# Mutating a minibinder against bacterial holo-[acyl-carrier-protein] synthase

The target is bacterial holo-[acyl-carrier-protein] synthase, the enzyme that attaches the phosphopantetheine arm to acyl carrier protein. The site is mostly helical, with adjoining strand and loop segments, and mixes hydrophobic side chains with charged ones.

Target sequence: MLGCDIIEIERIEKSILKFGDNFLKHILSDNEIVLYNKRGKKAEFAAGRFAAKEAVSKALGTGIGIDYRFTDIEILPNEHGKPYVYLKSQKKENIEISISHSRMNAVAVCIIKEAE

Starting 63-residue minibinder: NDERIYLLIEVLAFVSRSPRNKEAVELFEELEEIIENGGDDDEEVEDEVYEIADKIREIVYND

Modelled complex:
Amino acid sequence: MLGCDIIEIERIEKSILKFGDNFLKHILSDNEIVLYNKRGKKAEFAAGRFAAKEAVSKALGTGIGIDYRFTDIEILPNEHGKPYVYLKSQKKENIEISISHSRMNAVAVCIIKEAE
Amino acid sequence: NDERIYLLIEVLAFVSRSPRNKEAVELFEELEEIIENGGDDDEEVEDEVYEIADKIREIVYND
Repeated sequence: MLGCDIIEIERIEKSILKFGDNFLKHILSDNEIVLYNKRGKKAEFAAGRFAAKEAVSKALGTGIGIDYRFTDIEILPNEHGKPYVYLKSQKKENIEISISHSRMNAVAVCIIKEAE
Repeated sequence: NDERIYLLIEVLAFVSRSPRNKEAVELFEELEEIIENGGDDDEEVEDEVYEIADKIREIVYND
């Protein structure tokens, strides 16, 4: 199953400027907020996570707000920097995610492999 | 107001599905301003927030 999303980094940046941590905490889990702060509080990080969580939701076929909130979907790197997806704190190794961005946009692709 | 921010983010997910829909984008920006400037306990603001959110979802769904 496949999901994809793209979002303008500026769209996310404007919302961060207006609403601050209240906006961020509804997109990013506590663990992801720690990472966001550690990486310099970049709007592109938050935009990448937004796009990635949308891509996961589309691949699951459920849409955000039905079975999962944005913060129920966590994307955290291992020691080598490879991103892993967690749904409600459960690691999902059959869900693969890739995040890229340009100066203006963040894009993410999600592939859910069949669990036997 | 946490509920209003949560709603804003859900609506943003809808808007991102039709990024060239100018009406939806303009309504989203209006929604942001209302949430930014509205009083936390103002029931008229709450009604307006949900009304705009519903309109955006309808526009994107029918697009």

Every structure and binding outcome here is a computational prediction, not a measurement. The binder meets the target through helices 1 and 2. Each mutant is built on the best design so far, called the template, and mutations always refer to the binder.

## D2Q/I9F

Binder Asp2 salt-bridges to target Lys25 and hydrogen-bonds to His26, while binder Ile9 packs against the target's Phe23, His26, Ile27 and Phe70. With D2Q/I9F in place, the binder is predicted to underperform the template badly. No reliable pose emerges. Phenylalanine may be too bulky here, though the lost charge could also matter.

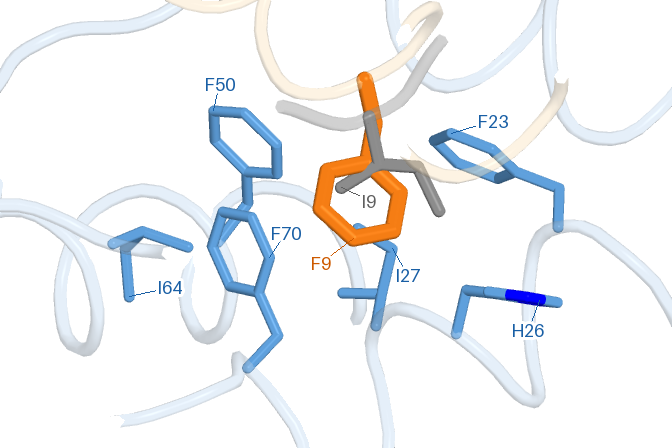
I9F near target Phe23, His26, Ile27 and Phe70, with the old side chain gray, the new one orange and target residues blue. Here and below, any dashes link polar atoms that lie close in one sampled model; the text counts only contacts that most of the models share.

## F28E/E36W

On helix 2, Phe28 rests against target Arg11, and Glu36 against target Lys18 and Phe19. Relative to the template, F28E/E36W seems to strongly disfavor complex formation in the prediction. The binder's placement becomes uncertain, so contacts cannot explain the drop. Losing an aromatic face or adding a bulky indole could each be responsible.

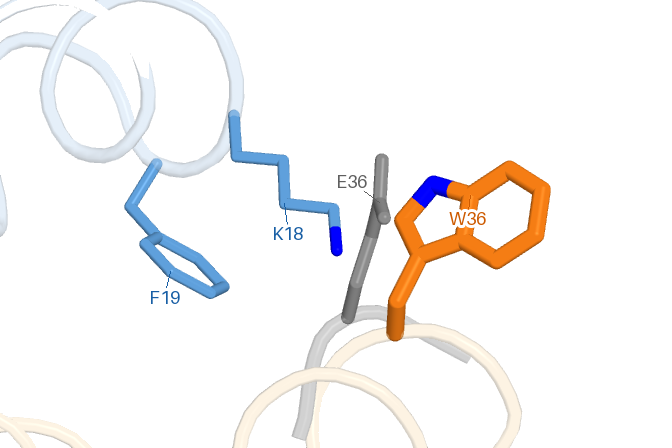
E36W beside target Lys18 and Phe19.

## V15I

Binder Val15, on helix 1, has no persistent target contact. The V15I variant is predicted to bind about as well as the template and is not kept. Isoleucine makes no steady contact either, which probably explains the indifference.

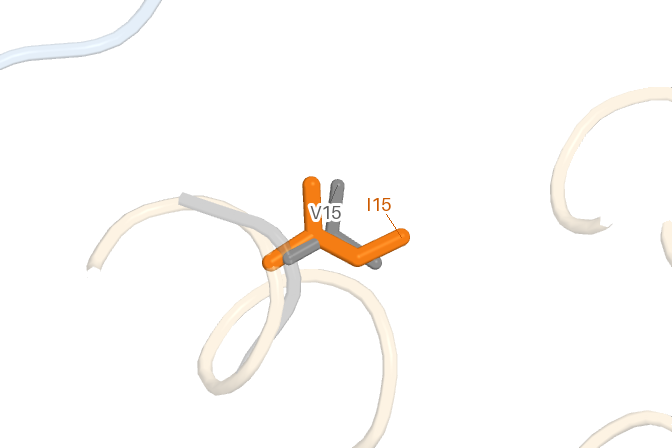
V15I, with no target residue near enough to draw.

## L8M/L12K

Binder Leu8 touches target Phe19, and Leu12 sits against the target's Ile7, Arg11 and Phe50. With L8M/L12K, predicted binding falls far below the template's. The complex has no dependable pose. I suspect the lysine, which brings positive charge to a greasy patch beside an arginine, but it is not tested alone.

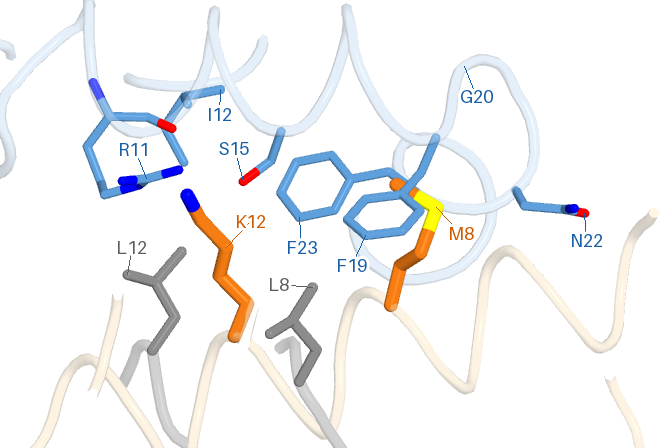
L12K and L8M overlaid on the earlier design's pose, near target Arg11, Ser15, Phe19 and Phe23.

## E32F/I35L

Binder Glu32 hydrogen-bonds to target Ser15, salt-bridges to Lys18 and, like binder Ile35, packs against target Phe19. E32F/I35L is computed to strongly disfavor complex formation. No convincing pose is found. Phenylalanine cannot replace the acid's polar bonds, which may be the larger cost.

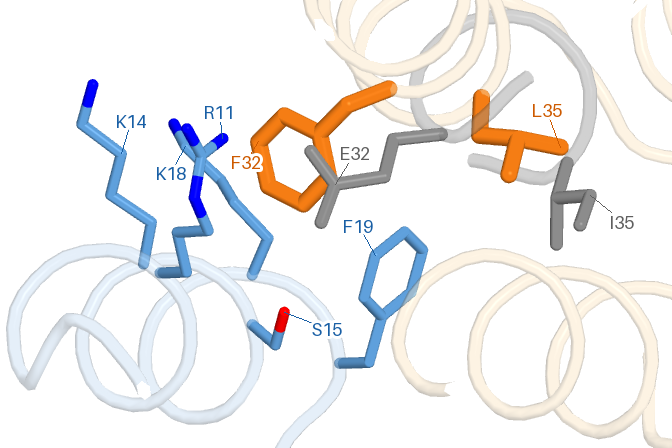
E32F and I35L near target Ser15, Lys18 and Phe19.

## A13N/E32P

Binder Ala13 lies against target Glu54 and Phe70, and Glu32 bonds to target Ser15 and Lys18. The A13N/E32P variant is a much weaker predicted binder than the template. Its position on the target is unresolved. Proline removes the acid and probably distorts helix 2, although Asn13 may share the blame.

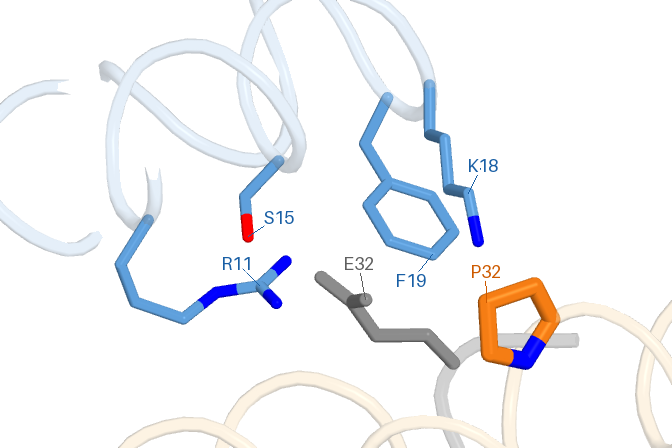
E32P overlaid on the earlier design's pose, near target Arg11, Ser15, Lys18 and Phe19.

## I5M

Binder Ile5 packs against the target's Phe19, Asn22 and His26. With I5M in place, the modelled binder appears to outbind the template, and it becomes the new one.

Met5 keeps Phe19 and His26 and reaches target Phe23 in place of Asn22. Binder Leu12 also picks up Phe23. This single mutation earns the credit, probably because a flexible, unbranched chain fits between the rings better than β-branched isoleucine.

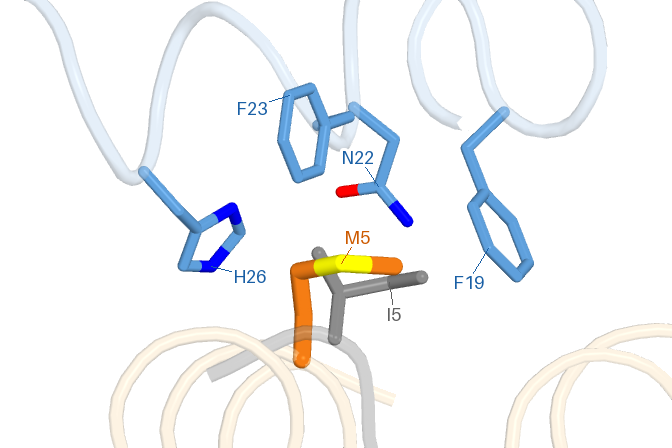
I5M among target Phe19, Asn22, Phe23 and His26.

## Y6R/L12I

Binder Tyr6 touches target His26 and hydrogen-bonds to Arg69, while Leu12 contacts the target's Arg11, Phe23 and Phe50. Relative to the template, Y6R/L12I is predicted to disfavor complex formation.

Ile12 keeps the same partners, but Arg6 sits close to target Arg69, where repulsion is likely. The binder's Glu29 and Glu32 also lose salt bridges to target Arg11.

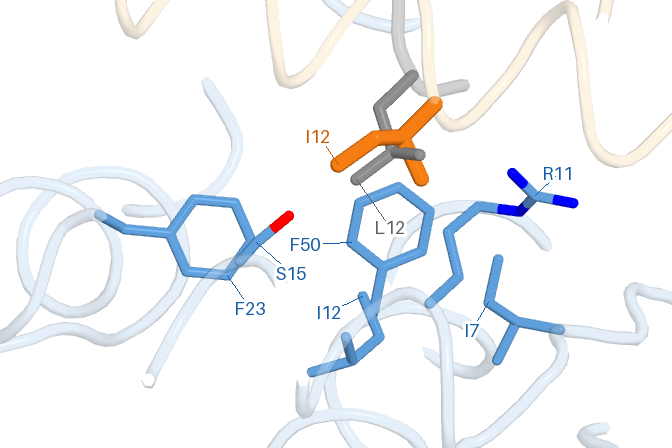
L12I near target Arg11, Phe23 and Phe50.

## L8Y/I9V/A13R/E36A

Binder Leu8 touches target Phe19; Ile9 touches Phe23, His26, Ile27 and Phe70; Ala13 touches Glu54; and Glu36 touches Phe19 and salt-bridges to Lys18. The L8Y/I9V/A13R/E36A variant is a stronger predicted binder and takes over as template.

Tyr8 packs against target Phe19 and Phe23 and hydrogen-bonds to Ser15. Arg13 stretches along the target's Phe50, Ile64 and Phe70 and pairs with Glu54, as binder Arg17 now does. Val9 and Ala36 keep only part of their predecessors' contacts. The added packing and polar bonds plausibly outweigh those losses, but no one mutation can be credited.

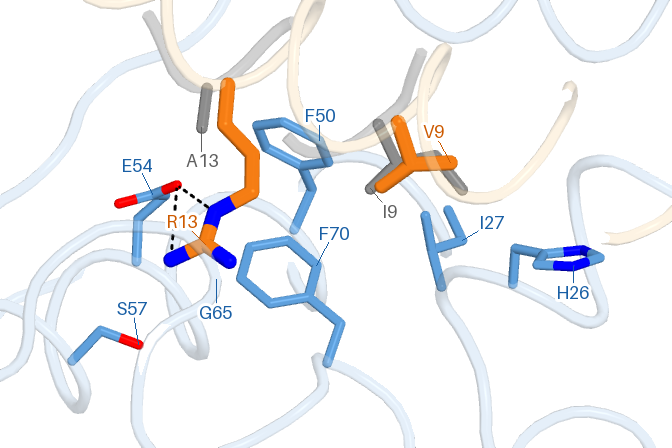
A13R and I9V near target Ile27, Phe50, Glu54 and Phe70.

## R13Q/S16N/E32K/I35Y

Binder Arg13 pairs with target Glu54, and Ser16 grazes the target's Ile6, Ile7 and Phe50. Glu32 pairs with target Arg11, and Ile35 touches Phe19. With R13Q/S16N/E32K/I35Y, the binder is expected to fall well short of the template.

Asn16 hydrogen-bonds to target Asp5 and the Ile6 backbone, and Tyr35 stays on Phe19. However, Gln13 offers Glu54 only a hydrogen bond, and the salt bridges of binder positions 17 and 32 vanish. Lys32, now against target Lys18, looks like a charge mismatch.

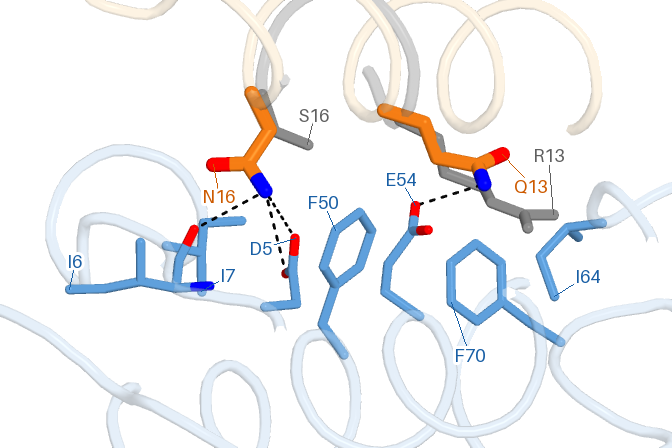
R13Q and S16N near target Asp5, Ile6, Phe50 and Glu54.

## E10M/L12H/E33W/A36E

Binder Glu10 contacts target Ile64 and the Gly65 backbone, and Leu12 contacts Arg11, Phe23 and Phe50. Glu33 pairs with target Lys18, while Ala36 touches Lys18 and Phe19. Relative to the template, E10M/L12H/E33W/A36E seems to greatly reduce predicted complex formation.

Met10 keeps only Ile64, and Trp33 finds no steady partner. Glu36 pairs with Lys18, but the binder's Arg17 and Glu32 lose their salt bridges. His12 hydrogen-bonds to target Ser15, yet a polar ring may suit this hydrophobic spot poorly.

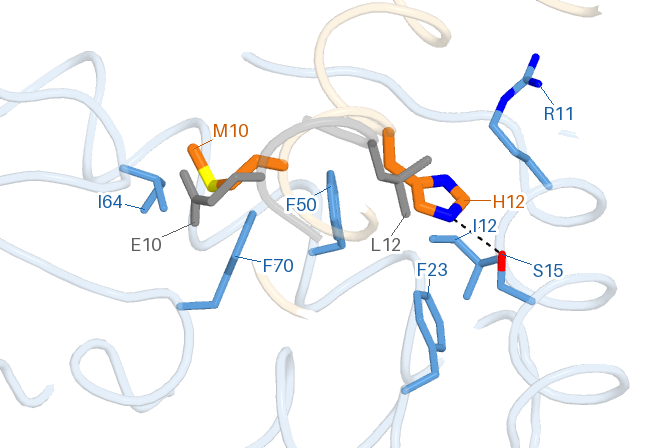
L12H and E10M near target Ser15, Phe23, Phe50 and Ile64.

## Y6E/S16N

Binder Tyr6 leans on target Arg69, and Ser16 only brushes the target's Ile6, Ile7 and Phe50. The Y6E/S16N variant is predicted to be the stronger binder and becomes the template.

Glu6 rests against target His26. Asn16 hydrogen-bonds to target Asp5 and packs against Ile7 and Phe50, apparently closing a gap that serine leaves. Its presence here suggests that the other mutations drove the loss in R13Q/S16N/E32K/I35Y.

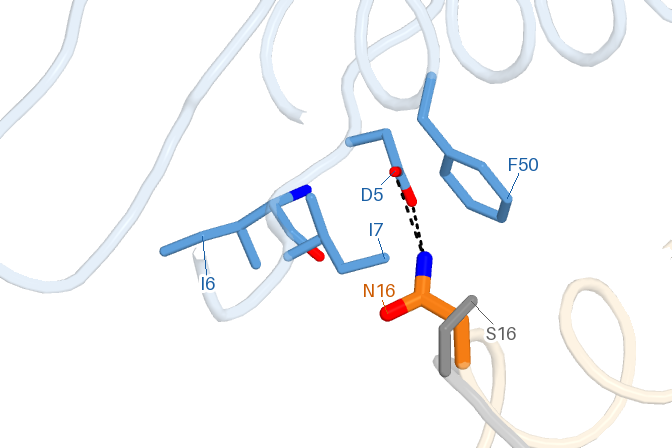
S16N beside target Asp5, Ile6, Ile7 and Phe50.

## R4Q/E10L/F14L/F28Y

Binder Arg4 has no lasting target contact, Glu10 and Phe14 both touch target Ile64, and Phe28 lies against Arg11. With R4Q/E10L/F14L/F28Y in place, the modelled binder appears to underperform the template.

The new side chains keep the same partners, so direct contacts explain little. Target Arg11 does lose its bonds to binder Tyr8 and Glu32, perhaps disturbed by the hydroxyl of Tyr28.

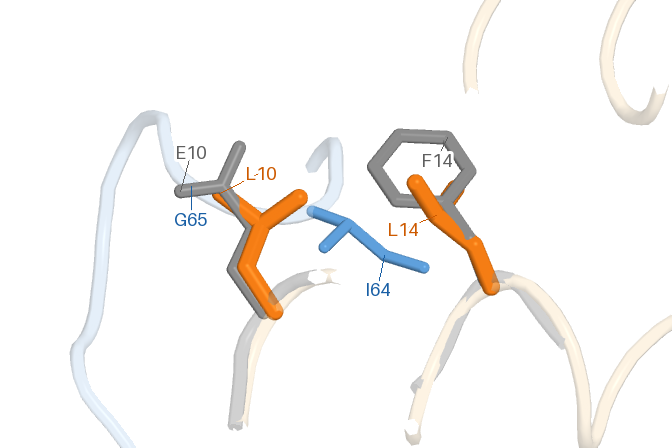
E10L and F14L near target Ile64 and Gly65.

## E10L/R13S

Binder Glu10 touches target Ile64. Arg13 packs against the target's Phe50, Ile64 and Phe70 and bonds to Glu54 and Ser57. E10L/R13S seems to leave predicted complex formation about unchanged, so the template stays.

Leu10 keeps Ile64, while Ser13 hydrogen-bonds to Glu54 and touches Phe70. Arg13 therefore looks less essential than its contacts suggest, unless Leu10 compensates.

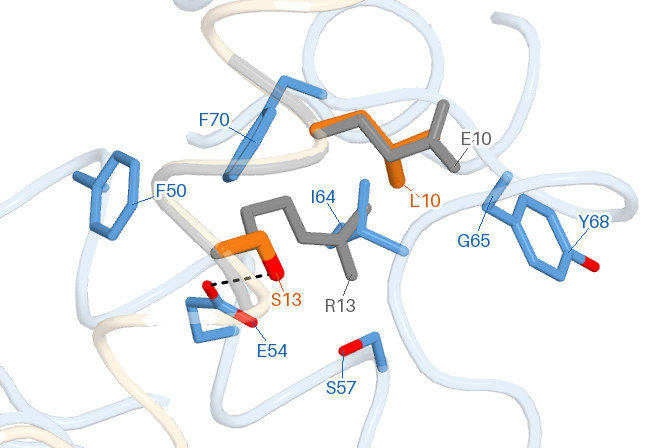
R13S and E10L near target Glu54, Ser57, Ile64 and Phe70.

## M5A/F28H

Binder Met5 nestles among the target's Phe19, Asn22, Phe23 and His26, and Phe28 rests on Arg11. The M5A/F28H variant is a far weaker predicted binder than the template.

Ala5 no longer reaches Phe23 or His26. His28 hydrogen-bonds to Arg11, which loses its bond to binder Tyr8. Lost packing at position 5 fits the earlier gain from methionine, though His28 may contribute.

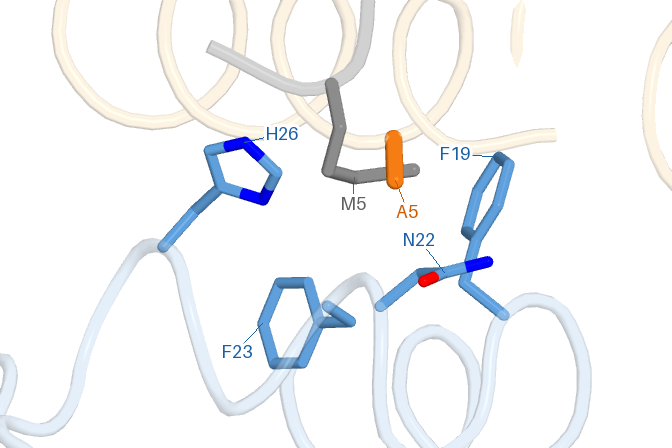
M5A among target Phe19, Asn22, Phe23 and His26.

## E6Y/E10L

Binder Glu6 touches target His26, and Glu10 touches target Ile64. With E6Y/E10L in place, the binder is predicted to roughly match the template, which is retained.

Tyr6 returns to target Arg69, and Leu10 stays on Ile64. Both positions seem tolerant, which points to Asn16 as the likelier source of the Y6E/S16N gain.

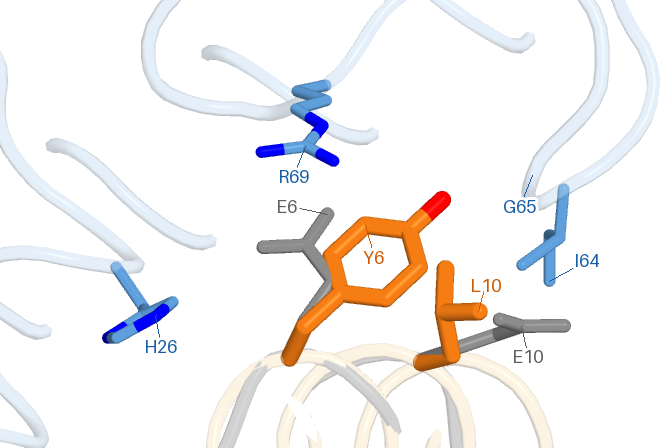
E6Y and E10L near target His26, Ile64, Gly65 and Arg69.

## The resulting design

The best design carries I5M/Y6E/L8Y/I9V/A13R/S16N/E36A. It is predicted to bind far better than the starting design, with a confidently modelled interface.

Final sequence: NDERMELYVEVLRFVNRSPRNKEAVELFEELEEIIANGGDDDEEVEDEVYEIADKIREIVYND

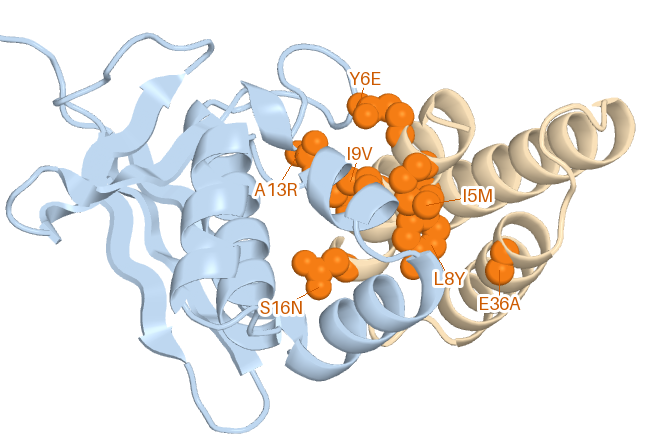
The final complex, with the target pale blue, the binder pale orange and side chains that differ from the start as orange spheres.

## What this target wants

The predictions favor hydrophobic coverage of the target's Phe19, Phe23, Ile27 and Phe50 by binder helix 1. Methionine at binder position 5 has the clearest support. Tyr8, a compact aliphatic residue at 9 and Leu12 complete the patch, although these are only tested in combinations.

Around that patch, the models favor matched polar groups: Asn16 for target Asp5, and Arg17 plus arginine or serine at 13 for target Glu54. On helix 2, they favor Phe28 against target Arg11, Ile35 against Phe19, and acids at 32 and 33 facing Arg11 and Lys18. Binder positions 10 and 15 look permissive, and 6 accepts glutamate or tyrosine.

The things to avoid all come from combined mutations, so they remain inferences: alanine at binder position 5, arginine at 6, a bulky ring at 9, polar or charged residues at 12, and replacing Phe28 or Glu32.